Engineer: The target is a phage related protein from Bartonella, possibly a single domain of it: MKADMDKIIREEARLIILKGLACERSETLSSAMIERLLYSYGIRRDRDFVHNELSWMEDQGAVTLKQMGSVFLRR

The starting binder is a nanobody, numbered sequentially rather than by an antibody scheme: QVQLVESGGGLVQPGGSLRLSCAASRSVSSFLLVGWYRQAPGKERESVASHYITGRTDYADSVKGRFTISRDNAKNTVYLQMNSLKPEDTAVYYCTTLSASEDSSSWGQGTQVTVSS

How does it sit?

Analyst: All structures and binding outcomes here are computed predictions, not measurements. The binder lies against a mostly helical surface. In CDR2, Arg56 forms salt bridges with target Glu11 and Glu12, while Thr54 hydrogen-bonds to Glu12. Binder Leu32, Tyr52, Leu98 and Ala100 cover a hydrophobic strip of target Met5, Ile8 and Ile9. This design is our template, the best so far, on which variants are built.

Engineer: Say we put D103F and S104W into the binder. Gain, loss, or no real change?

Analyst: A predicted loss. These CDR3 residues only graze target Met5, with Asp103 also near target Lys2. With two aromatics there, the binder cannot be placed reliably, perhaps because the loop accommodates their bulk poorly.

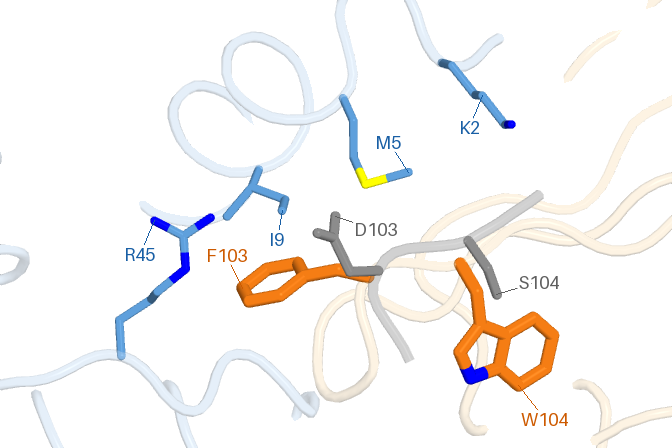
D103F and S104W near target Lys2 and Met5, with old side chains gray, new ones orange and target residues blue. In every panel, a dashed line is a polar contact in that particular model; a bond that most other predictions lack is treated as absent in the text.

Engineer: How does R56Y affect the favorability of binding?

Analyst: It is predicted to fall sharply. Neutral tyrosine cannot replace the salt bridges to target Glu11 and Glu12, and no dependable pose remains. That acidic pair probably needs a positive partner.

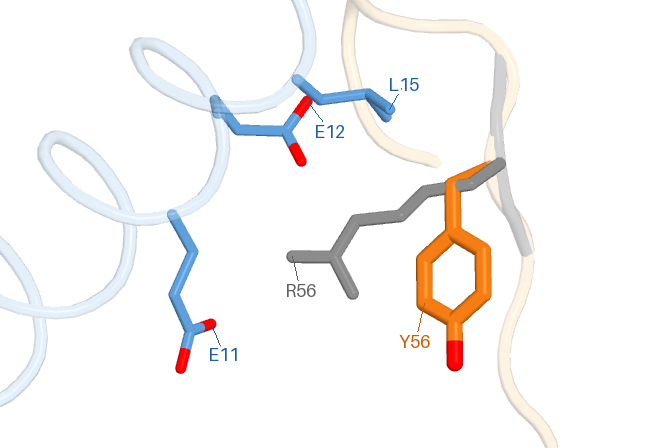
R56Y laid onto the template's pose, beside target Glu11, Glu12 and Leu15.

Engineer: What's the likely effect of L33F, Y52L and E102D?

Analyst: Likely a large loss. In the template, Tyr52 rests on target Ile8 and Glu12, Leu33 in CDR1 brushes Ile8, and Glu102 in CDR3 has no lasting contact. The variant's placement is uncertain, so contacts cannot identify the cause.

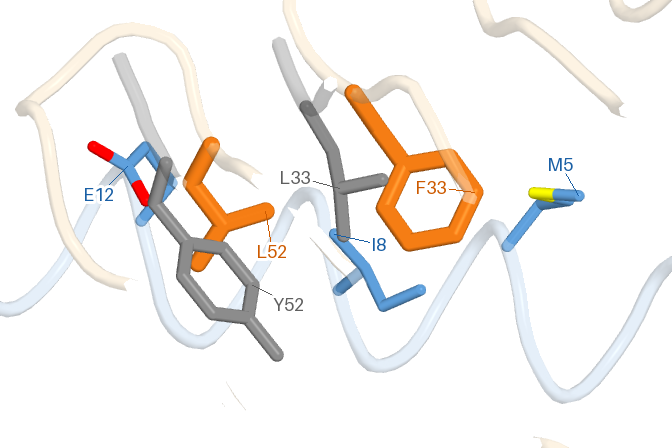
Y52L and L33F with target Met5, Ile8 and Glu12.

Engineer: Suppose I53Y and S99K are introduced. What happens to binding?

Analyst: It probably weakens greatly. Binder Ile53 lies against target Tyr41, and Ser99 skims target Met5. Both replacements are larger and one brings charge near the hydrophobic strip, so either might explain why no clear pose emerges.

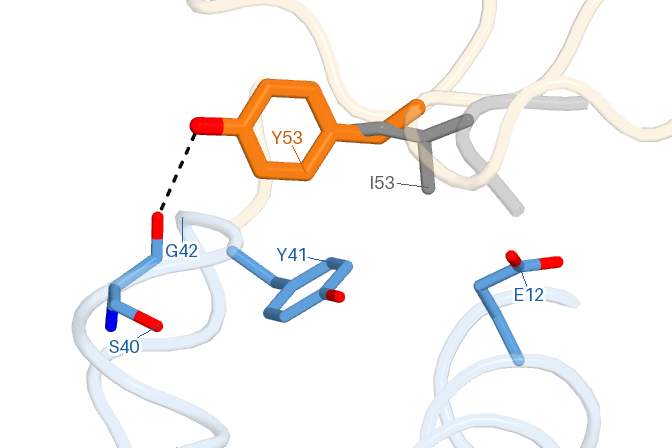
I53Y with target Glu12, Ser40, Tyr41 and Gly42.

Engineer: Do T54V and R56I raise, lower, or preserve binding?

Analyst: They lower predicted binding severely, leaving no reliable pose. Valine lacks the hydroxyl that Thr54 offers target Glu12, and isoleucine lacks the charge of Arg56. Both plausibly deprive the acidic patch of partners.

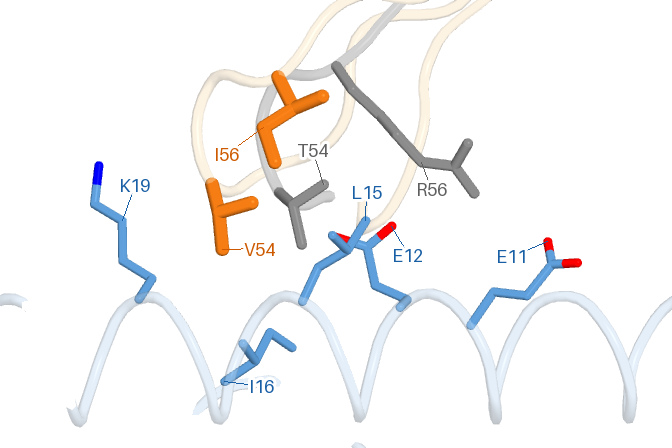
T54V and R56I with target Glu11, Glu12, Leu15, Ile16 and Lys19.

Engineer: Say we make D58P, L98F and S101I. Gain, loss, or no real change?

Analyst: A predicted gain, and this becomes the template. In CDR3, Phe98 reaches target Met5 and Ile9, where leucine packs only against Met5. Ile101 settles against target Gly42 and Arg44, which serine merely grazes. Position 58 in CDR2 makes no steady contact either way, while binder Arg56 picks up target Leu15. Broader packing may help, but no single mutation can take the credit.

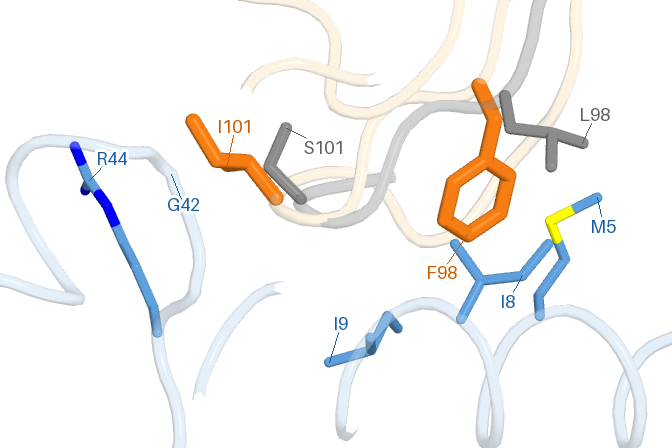
L98F and S101I with target Met5, Ile9, Gly42 and Arg44.

Engineer: How do R56P and A100S affect the favorability of binding?

Analyst: It drops steeply in the prediction, with no trustworthy pose. Proline cannot form the salt bridges of Arg56 and restricts the backbone. Serine adds polarity where binder Ala100 meets target Ile9. The lost charge alone could suffice.

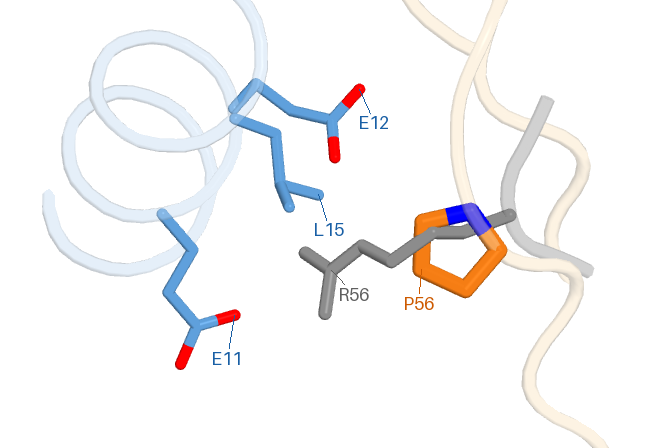
R56P laid onto the template's pose, beside target Glu11, Glu12 and Leu15.

Engineer: What's the likely effect of R56Y with F98Y?

Analyst: Likely a heavy loss, and the binder's position becomes unclear. Tyr98 adds a hydroxyl to a ring that sits on nonpolar target Met5 and Ile9. However, R56Y is already damaging alone, so this says little about that hydroxyl.

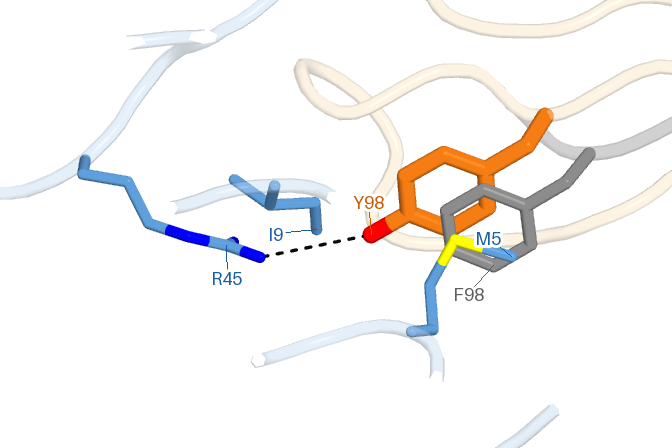
F98Y with target Met5, Ile9 and Arg45.

Engineer: Suppose L32F, R56Y and A100D go in. What happens?

Analyst: Binding probably becomes far weaker, with no settled pose. Phenylalanine might crowd the place of Leu32 among target Ile9, Glu12 and Ile43, and Asp100 would put charge beside Ile9. Losing Arg56 again obscures their effects.

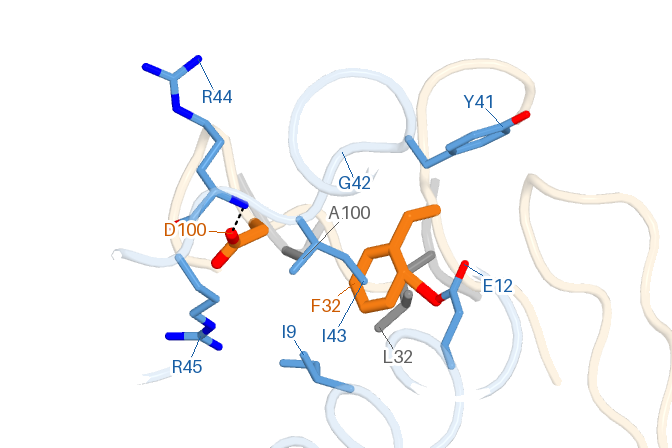
L32F and A100D with target Ile9, Glu12, Ile43 and Arg44.

Engineer: Does F98L raise, lower, or preserve binding?

Analyst: It lowers predicted binding greatly. Without the ring spanning target Met5 and Ile9, no convincing pose remains, suggesting that this template depends on the larger side chain. The starting design does dock with leucine, so the dependence seems to vary with the surrounding sequence.

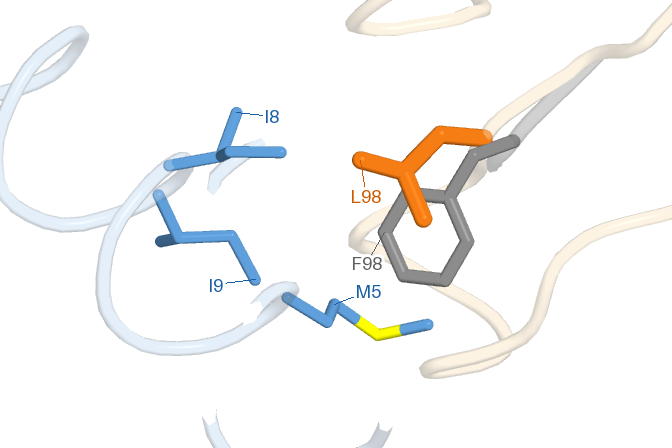
F98L with target Met5, Ile8 and Ile9.

Engineer: Say we make I101S. Gain, loss, or no real change?

Analyst: A computed gain, which is carried forward. Ser101 keeps the packing against target Gly42 and Arg44 and adds a hydrogen bond between its backbone and that of Gly42. In this template, the smaller residue may let the two loops fit more closely.

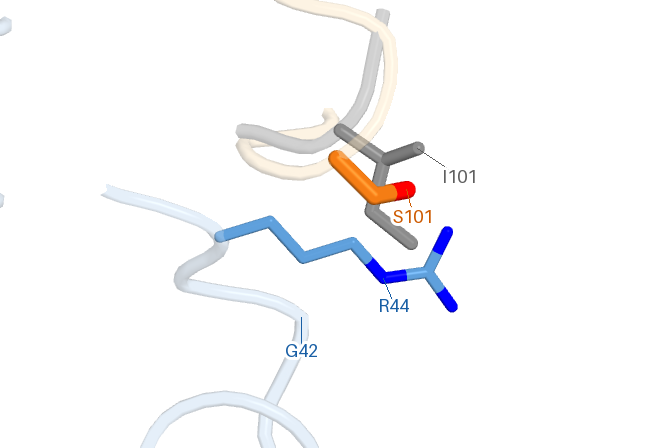
I101S with target Gly42 and Arg44.

Engineer: How do Y52L and S101I affect the favorability of binding?

Analyst: It is predicted to rise, giving a new template. Leu52 keeps tyrosine's contacts with target Ile8 and Glu12. Ile101 gives up the hydrogen bond to target Gly42 but adds packing against Tyr39. The backbone of binder Ala100 now bonds to target Arg44 and Arg45, and framework Tyr37 meets target Met1, although binder Asp103 loses a salt bridge to target Lys2. Since serine is favored at 101 alongside Tyr52, the benefit may come from Leu52 or from the combination.

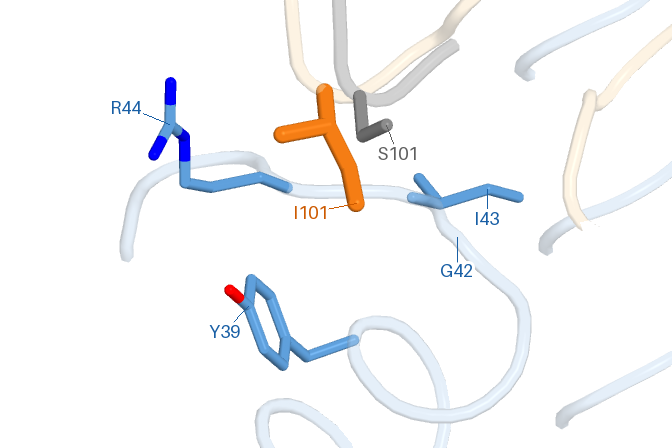
S101I with target Tyr39, Gly42, Ile43 and Arg44.

Engineer: What's the likely effect of S30R and R56K?

Analyst: Likely no real change, so the template stays. Lys56 retains the salt bridge to target Glu12 and the packing against Leu15, but loses Glu11. In CDR1, Ser30 only brushes target Gly42, whereas Arg30 hydrogen-bonds to the backbone of target Ser40. Keeping a positive charge at 56 may be enough, though Arg30 could be offsetting a cost.

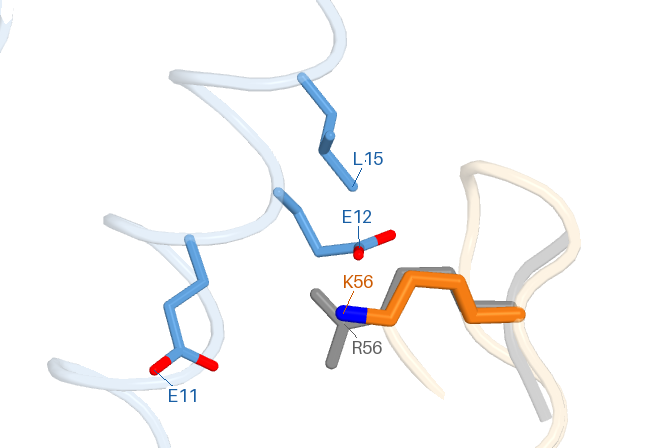
R56K with target Glu11, Glu12 and Leu15.

Engineer: Suppose L33F and E102D are introduced. What happens?

Analyst: Binding likely improves, and both join the template. Phe33 rests on target Met5 as leucine does, and Asp102 just reaches target Arg44, where glutamate has no steady contact. Binder Ser105 gains target Met1, but Phe98 loses its packing against target Ile9, Ile101 its packing against Arg44, and Ala100 its bond to Arg45. These exchanges do not clearly explain the gain. With Leu52, the template now holds three mutations that together fare far worse on the starting design.

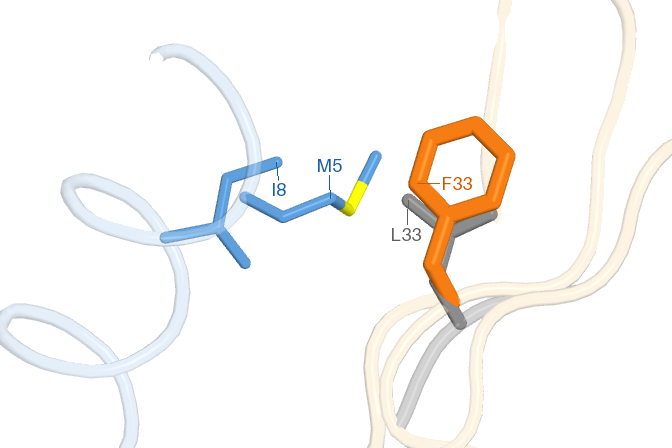
L33F with target Met5 and Ile8.

Engineer: Do F31L and V34T raise, lower, or preserve binding?

Analyst: They are expected to preserve it, and are not kept. Neither CDR1 position holds a steady contact with the target before or after, which fits the neutral result.

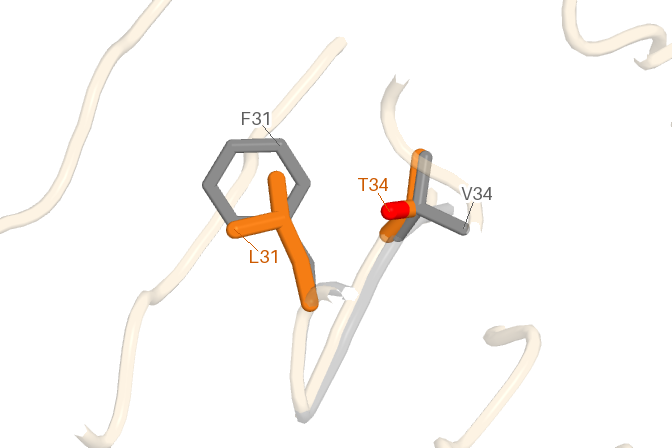
F31L and V34T, with no target residue close enough to draw.

Engineer: Say we make R56W and S105G. Gain, loss, or no real change?

Analyst: A large predicted loss, without a credible pose. Tryptophan offers no charge to target Glu11 and Glu12, and glycine removes the side chain at a position touching target Met1. The earlier variants make position 56 the likelier cause.

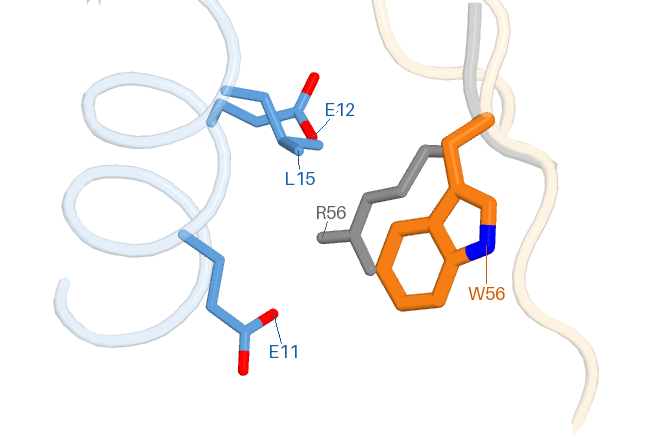
R56W laid onto the template's pose, beside target Glu11, Glu12 and Leu15.

Engineer: How does S104Y affect the favorability of binding?

Analyst: It is essentially unaffected in the prediction, so the template stands. Neither serine nor tyrosine engages the target steadily here. Neighboring Ser105 loses target Met1, suggesting that this contact matters little.

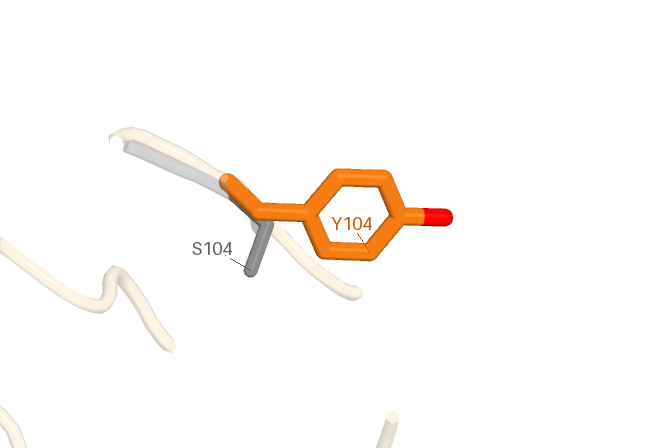
S104Y, with no target residue close enough to draw.

Engineer: Which design is best overall?

Analyst: The one carrying L33F, Y52L, D58P, L98F, S101I and E102D: QVQLVESGGGLVQPGGSLRLSCAASRSVSSFLFVGWYRQAPGKERESVASHLITGRTPYADSVKGRFTISRDNAKNTVYLQMNSLKPEDTAVYYCTTFSAIDDSSSWGQGTQVTVSS

Its interface is confidently modelled, and its predicted binding is far better than the starting design's.

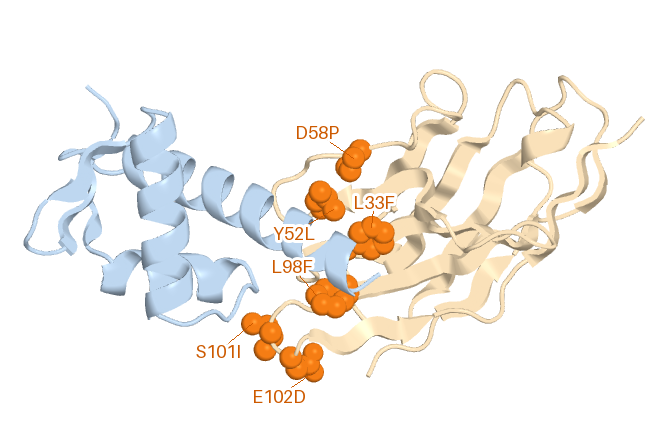
The final complex, with the target pale blue, the binder pale orange and side chains that differ from the start as orange spheres.

Engineer: What does this target want from a binder?

Analyst: The predictions favor a positive side chain at binder position 56, facing target Glu11 and Glu12, with the hydroxyl of Thr54 alongside. Arginine reaches both acids, and lysine is tolerated in the company of Arg30.

They also favor nonpolar cover for the hydrophobic strip: binder Leu32 and Leu52 on target Ile8, little Ala100 on Ile9, and the rings of Phe33 and Phe98 on Met5. Further along, binder Ile53 meets target Tyr41 and Ile101 meets Tyr39 and Gly42. The binder's backbone at 100 and 101 hydrogen-bonds to target Arg44, and its Asp103 pairs with target Arg45.

The predictions argue against uncharged residues at 56 and against shrinking Phe98 back to leucine, and they show no benefit from aromatics at 104. Packing mutations appear to depend on one another, so a set that is disfavored on one template can be favored on another.